Designing a nanobody against a FeoA-like domain

The target is a FeoA-like domain from Bacillota, part of a protein family associated with ferrous iron transport. The binder is a 120-residue nanobody.

Target sequence: MKTLKEAKVKETVIVTAVHGSGAIKRRVMDMGITKGVQIYVRKVAPLGDPIEITVRNYELSIRKADAEIIQVETA

Starting nanobody: DVQLVESGGGLVQPGGSLRLSCAASGDTFSIFMMGWYRQAPGKQRELVATILSIGATKYADSVKGRFTISRDNAKNTVYLQMNSLRPEDTAVYYCNAISYTEDDDEYDYWGQGTLVTVSS

Folding the sequences together gives this model.
């Protein structure tokens, strides 16, 4: 299973599932990260956290721990 | 289900201002994005502005600097402040809300629309 955490800089991925529950899942979904959405990885800070992404043409930052619950495939 | 009720449309002179409101009710806890679209006669519906529940905003190029979208999360209400209105802003303005589902999908809801007419 590939997650957004494993996506490379300048990679575009497609969300296949959002795992987890409760506050963590809600935080991810509230960023507009739903099944079928494209995410572009713009850059990754040292140590892999945070990850800077583009989703729905929004530029957002996501923590590594939140990225782990986002199952993806390469676009 | 989610119900959306728009208000604030009307007739205004060029250069004037209007503020649209859209109140969401029902099963609103999963709404993650709200926005405004507009449709002028004979044209396709187009994006005006969107806002995520986390506060991030996006605007059509044609309205940047003139329109401001905002959201009151406690009231599940989105606003569109429209300044420096032009005749080409004349359209029916539709509120849109998107919620996430238990299968990580999304579901769109639409309001009935509110007419904005910009004319002398």
């Amino acid at each position: 299973m590939k997650t957004l955490k494993e996506a490379k800089v300048k990679e575009t991925v497609i969300v296949t599932a959002v795992h987890g529950s409760g506050a963590i899942k809600r935080r991810v979904m509230d960023m507009g990260i739903t099944k079928g959405v494209q995410i572009y990885v713009r850059k990754v800070a040292p140590l892999g956290d945070p990850i800077e992404i583009t989703v729905r043409n929004y530029e957002l930052s996501i923590r590594k721990a939140d990225a782990e619950i986002i199952q993806v495939e390469t676009a | 289900d989610v119900q959306l009720v728009e208000s604030g449309g009307g007739l205004v002179q060029p250069g004037g201002s209007l503020r649209l409101s859209c109140a969401a009710s029902g099963d609103t806890f999963s709404i993650f994005m709200m926005g405004w679209y507009r449709q002028a006669p004979g044209k396709q519906r187009e994006l005006v502005a969107t806002i995520l529940s986390i506060g991030a905003t996006k605007y059509a190029d044609s309205v940047k600097g003139r329109f401001t979208i905002s959201r009151d999360n406690a009231k599940n209400t989105v606003y569109l402040q429209m300044n420096s209105l032009r005749p080409e802003d004349t359209a029916v303005y539709y509120c849109n809300a998107i919620s996430y589902t238990e299968d990580d999908d999304e579901y769109d809801y639409w309001g009935q629309g509110t007419l904005v007419t910009v004319s002398s």

Numbering runs sequentially along each chain and follows no antibody scheme. The site on the target spans helix residues K25, R26, M29, D30 and M31, strand residues A17, V18, Y58 and L60, and loop residues G32, T34, K35, R56 and N57. It mixes charged side chains with methionines, a leucine and a tyrosine, and all three of the nanobody's CDR loops reach it.

Every structure and outcome here is computed, and none has been measured. Each design adds a mutation to the best design so far, the incumbent, and is compared with it.

Here's my read on E106S, in CDR3: a predicted gain in affinity. The glutamate forms a hydrogen bond with target T34 and a salt bridge with target R56. Serine rests against T34 and hydrogen bonds to R56, while binder I54 loses touch with target M31 and binder K58 loses its bond to the R56 backbone. Giving up a salt bridge sounds costly, but a small side chain may simply fit better here. E106S is carried forward.

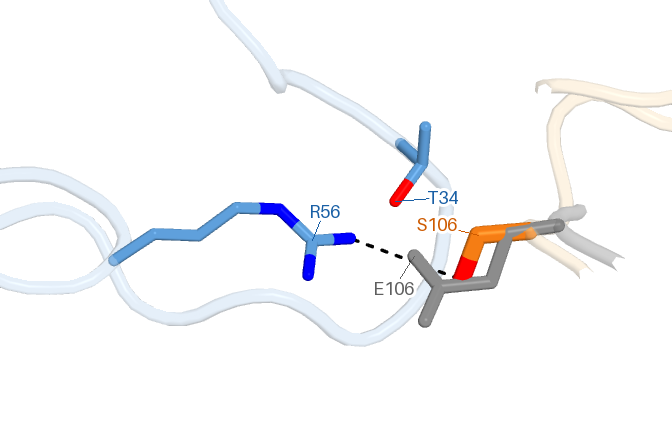
E106S beside target T34 and R56, with the old side chain in gray, the new one in orange and target residues in blue. Each close-up shows one of several predicted models, with close polar atoms joined by dashes; the text follows the consensus of the predictions, so the two can differ.

Against the target, the I54V form is predicted to perform worse than the incumbent. Both versions of this CDR2 residue touch target D30. Binder S53 gains a hydrogen bond to the D30 backbone, and binder D104 stops leaning on target V18. Valine is a carbon shorter and perhaps fills the space beside the helix less well. Isoleucine stays.

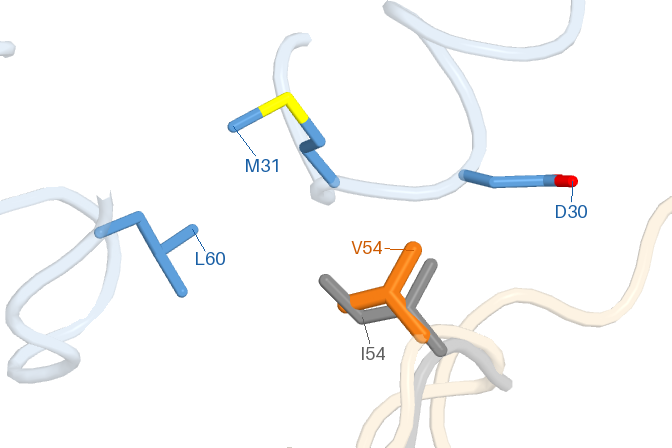
I54V with target D30, M31 and L60.

What K58Y is expected to do to binding is strengthen it. Lysine and tyrosine at this CDR2 position lie against the same target residues, N57 and Y58. With the partners unchanged, the likely explanation is that a broad, rigid ring covers them better than a flexible charged chain. K58Y joins E106S in the incumbent.

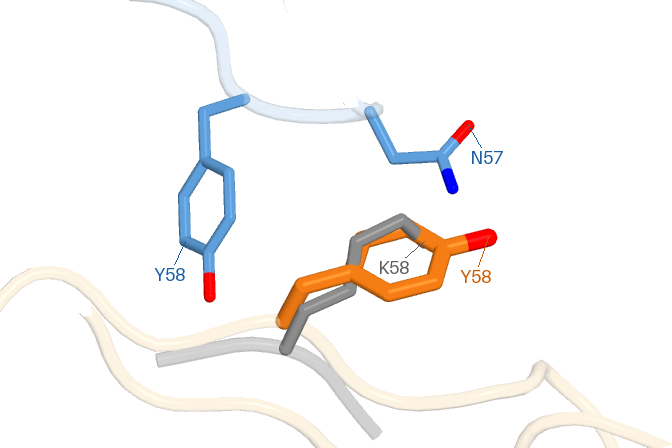
Binder K58Y with target N57 and Y58.

My read on F32L, in CDR1, is an expected loss in affinity. The phenylalanine reaches across target D30, G32, T34 and R56, whereas leucine touches only G32. Binder D105 also slips off target K35. A target glycine leaves room for a flat ring to come close, and leucine seems unable to span the same surface. The incumbent keeps F32.

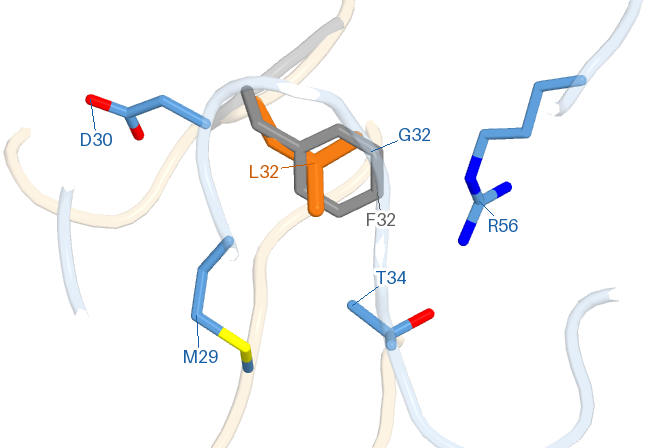
F32L with target M29, D30, G32, T34 and R56.

The T50S form is predicted to perform on a par with the incumbent. Serine preserves the hydrogen bonding from this CDR2 position to target Y58, through both backbone and side chain, and binder D104 picks up contact with target K35. Threonine's methyl group appears to add little, but with nothing gained, T50 remains.

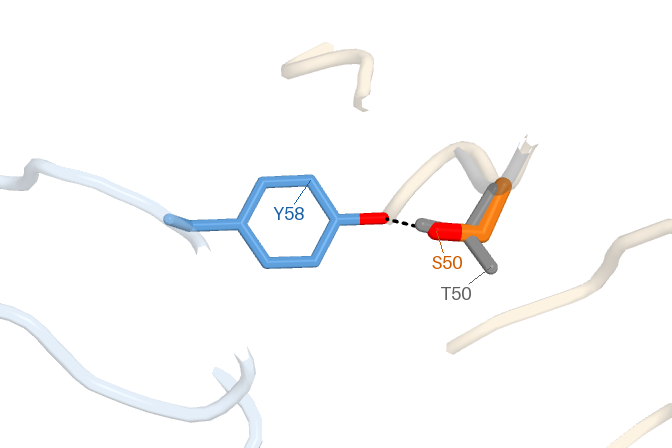
T50S with target Y58.

What D104G does to modelled binding is leave it about as is. That is surprising, because this CDR3 aspartate forms a salt bridge with target K25, touches target V18 and hydrogen bonds to its backbone. Glycine keeps only the backbone-to-backbone bond with target K35, and binder D105 loses its contact there. New interactions may compensate: binder Y100 now touches and hydrogen bonds to target D30, and the backbone of binder E102 bonds to K25. The mutation is not kept.

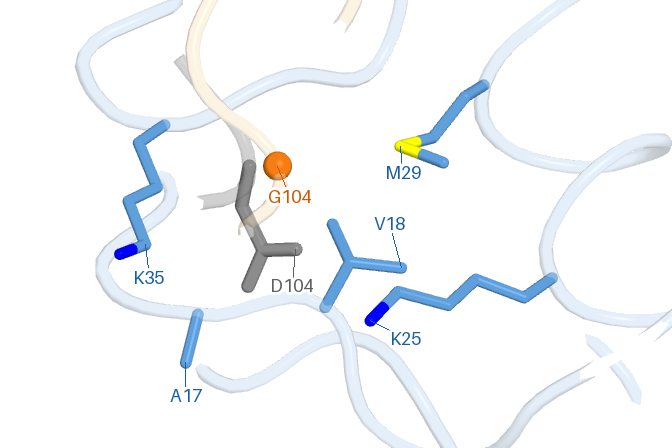
D104G with target A17, V18, K25, M29 and K35.

Here's how I read S106N: a predicted loss in affinity. Serine in the incumbent just touches target T34. Asparagine keeps that contact and adds a hydrogen bond to it, while neighboring binder D105 comes away from target K35. The extra bond evidently doesn't pay off, which fits the idea that position 106 prefers something small. Serine stays.

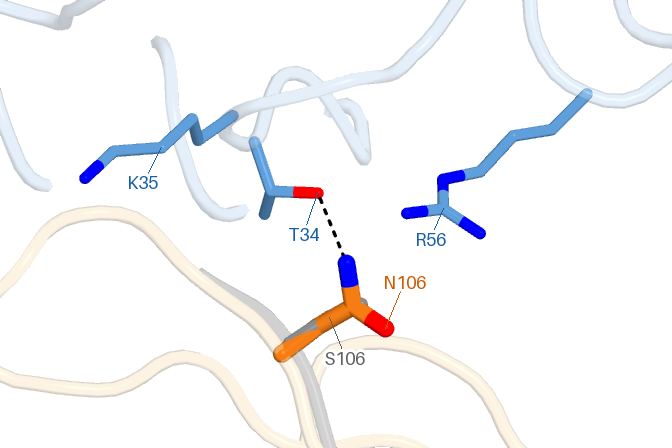
S106N with target T34, K35 and R56.

Against the target, the D105T form is expected to do about as well as the incumbent. Either side chain at this CDR3 position sits against target K35, so the negative charge seems dispensable even next to a lysine. Binder D104 loses its contact and hydrogen bond with target V18, at little apparent cost. The incumbent is unchanged.

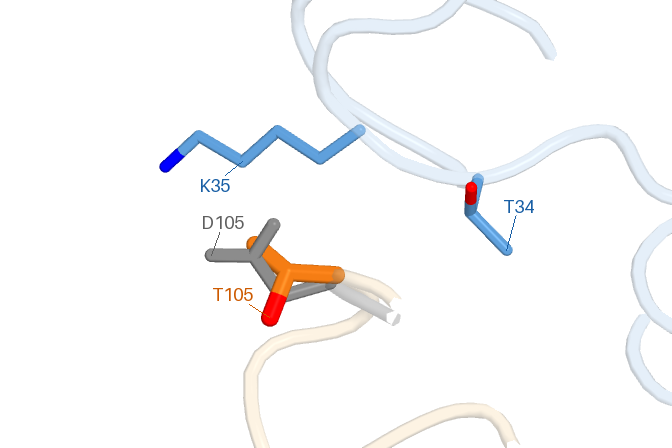
D105T with target T34 and K35.

What Y100N does to predicted binding is weaken it sharply. In the incumbent, this CDR3 tyrosine lies along target R26 and M29 and hydrogen bonds to R26. Asparagine reaches only M29. Arginine and methionine both offer good surfaces for an aromatic ring, and a short polar amide probably leaves much of that area uncovered. Y100 is retained.

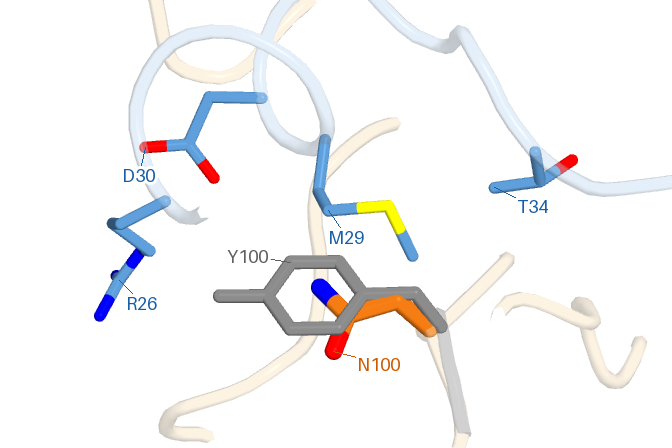
Y100N with target R26, M29, D30 and T34.

My read on M33E, in CDR1, is a gain in computed affinity. Methionine only rests against target Y58, while glutamate both rests against it and hydrogen bonds to it. Elsewhere, the backbone of binder T50 loses its bond to that tyrosine, and binder D104 gains contact with target K35. A carboxylate is a good partner for a tyrosine hydroxyl, which plausibly explains the benefit. The incumbent now carries E106S, K58Y and M33E.

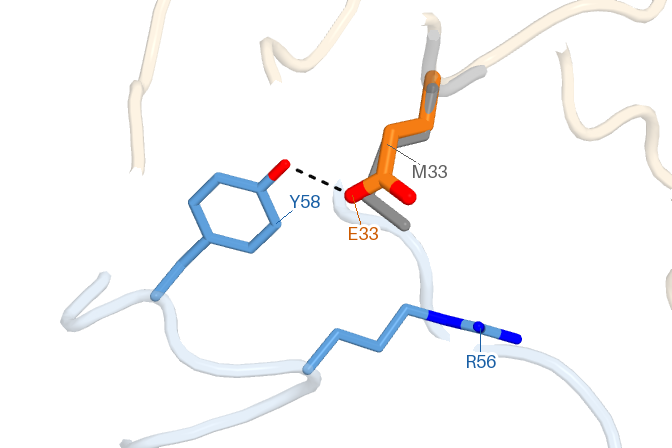
M33E with target R56 and Y58.

The A56P form performs, by prediction, much like the incumbent. The CDR2 alanine touches target Y58, and proline extends that contact to target L60. Binder S106 also regains a hydrogen bond to target R56. The loop appears to accommodate the rigid ring, but the added contacts bring no clear benefit, so A56 stays.

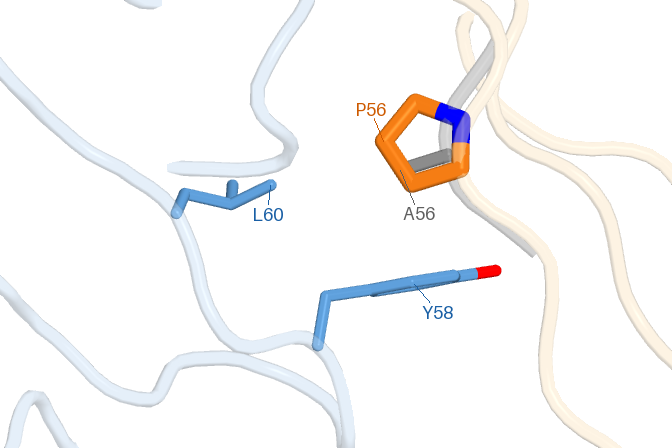
A56P with target Y58 and L60.

What S106W is expected to do to binding is weaken it. Despite its size, tryptophan finds no partner beyond target T34, which serine already touches, and binder D105 loses target K35. Glutamate, asparagine and tryptophan differ greatly in chemistry, yet each trails serine, so size looks like the common problem. The mutation is dropped.

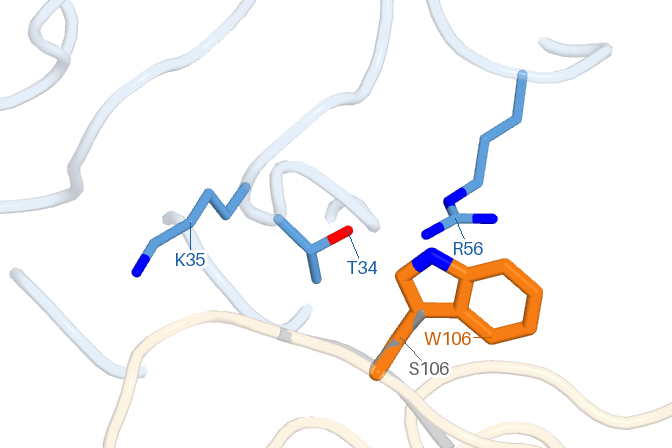
S106W with target T34, K35 and R56.

Here's my read on T101D: no real difference in predicted affinity. Neither residue at this CDR3 position makes lasting contact with the target. Binder S106 gains a hydrogen bond to target R56, and binder D105 loses target K35. Since that D105 contact disappears both in designs that match the incumbent and in those that trail it, it explains little by itself. T101 remains.

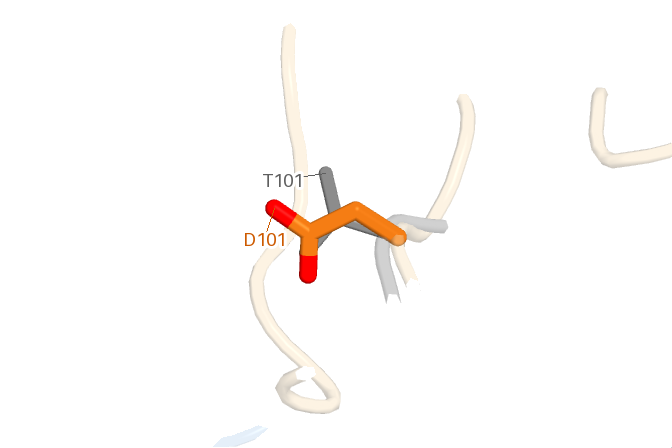
T101D, with no target residue close enough to be drawn.

Against the target, the L52I form is predicted to fall behind the incumbent. This CDR2 leucine nestles among target M31, Y58 and L60. Isoleucine keeps Y58 and L60 but misses M31, and nearby binder I54 loses both D30 and M31 on the target. Binder S106 gains its bond to target R56 and binder D105 leaves target K35. Moving the branch closer to the backbone seems to disturb how the loop meets the helix. Leucine stays.

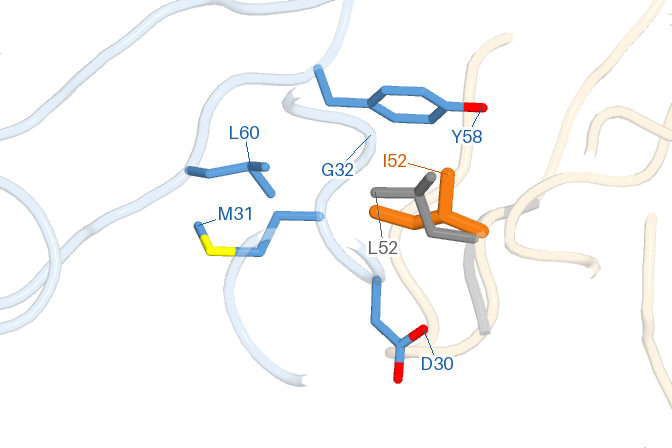
L52I with target D30, M31, G32, Y58 and L60.

What I54L does to modelled binding is weaken it greatly. Isoleucine now touches target D30 and M31, and leucine keeps only D30. The changes spread: binder E33 loses its hydrogen bond to target Y58, the backbone of binder D103 loses its bond to target K35, and binder D104 stops touching target V18, although binder Y100 gains a bond to D30. These side chains are isomers, so shape is the likely cause. I54 is kept.

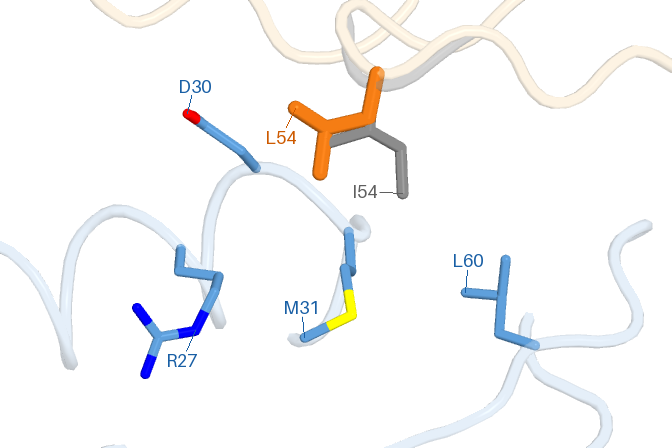
I54L with target R27, D30, M31 and L60.

I read Y100W as making no real difference to the expected affinity. Tyrosine in this incumbent touches only target M29. Tryptophan covers M29 and R26 and hydrogen bonds to target D30, while binder I54 loses D30 and binder D105 loses target K35. Set beside the asparagine result, this suggests that the position wants a large aromatic ring and accepts either of these. Tyrosine remains.

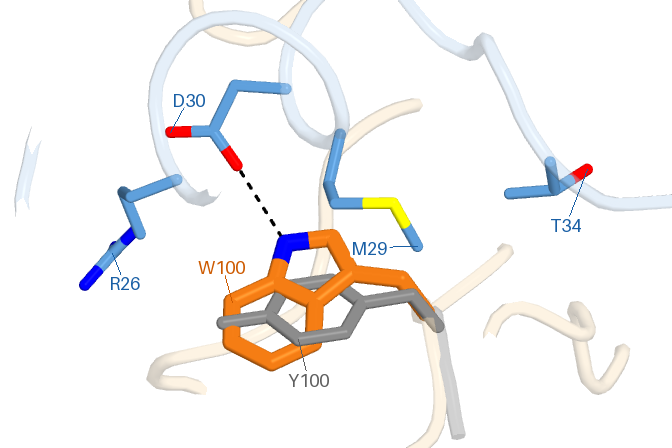
Y100W with target R26, M29, D30 and T34.

The I54Y form is predicted to perform far worse than the incumbent. Isoleucine sits against target D30 and M31, but with tyrosine the complex cannot be modelled reliably, so there are no new contacts to interpret. The ring may be too bulky for a spot where valine and leucine also fall short. The mutation is not adopted.

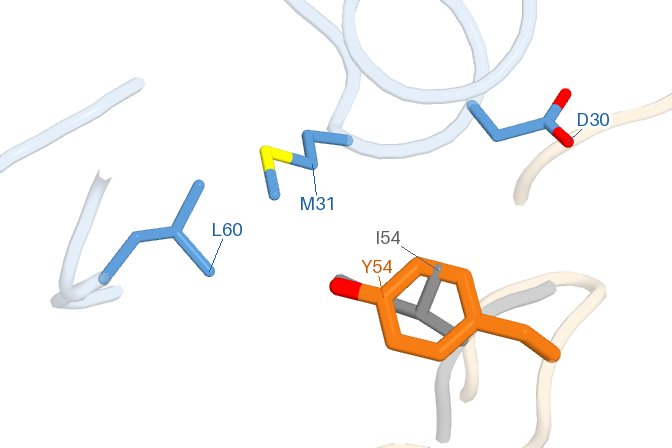
I54Y with target D30, M31 and L60.

The best design overall carries M33E, K58Y and E106S. It is predicted to bind far better than the starting nanobody, and its interface is modelled with confidence.

Final nanobody: DVQLVESGGGLVQPGGSLRLSCAASGDTFSIFEMGWYRQAPGKQRELVATILSIGATYYADSVKGRFTISRDNAKNTVYLQMNSLRPEDTAVYYCNAISYTEDDDSYDYWGQGTLVTVSS

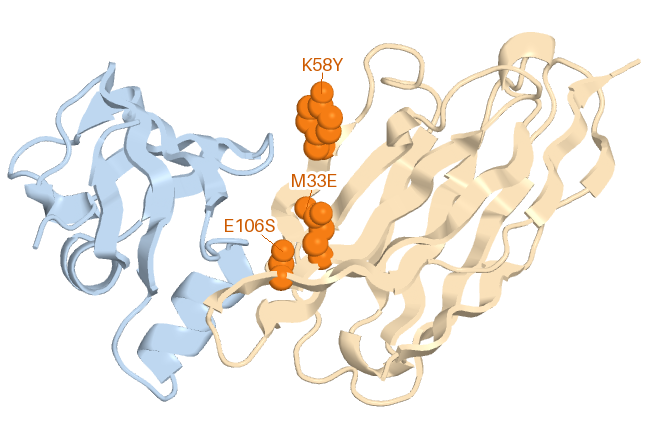
The whole final complex, with the target in pale blue, the binder in pale orange and the side chains that differ from the start as orange spheres.

So what does this target want? The predictions favor a closely fitted hydrophobic pair in CDR2: binder L52 against target M31, Y58 and L60, and binder I54 against target D30 and M31. They also favor aromatic rings, with binder F32 across target G32 and its neighbors, tyrosine or tryptophan at binder position 100 over target M29, and tyrosine at binder position 58 against target N57 and Y58. That target tyrosine suits polar partners too, namely glutamate at binder position 33 and threonine or serine at 50. Beside target T34, a small serine does best of the residues tried at binder position 106.

Binder positions 56, 101, 104 and 105 look more forgiving, though each is tested with just one substitution. The predictions argue against giving up the rings at binder positions 32 and 100, enlarging 106, or reshaping 52 and 54, even with a near-identical hydrophobic residue. Across this site, they reward a good fit more consistently than a salt bridge or an extra hydrogen bond.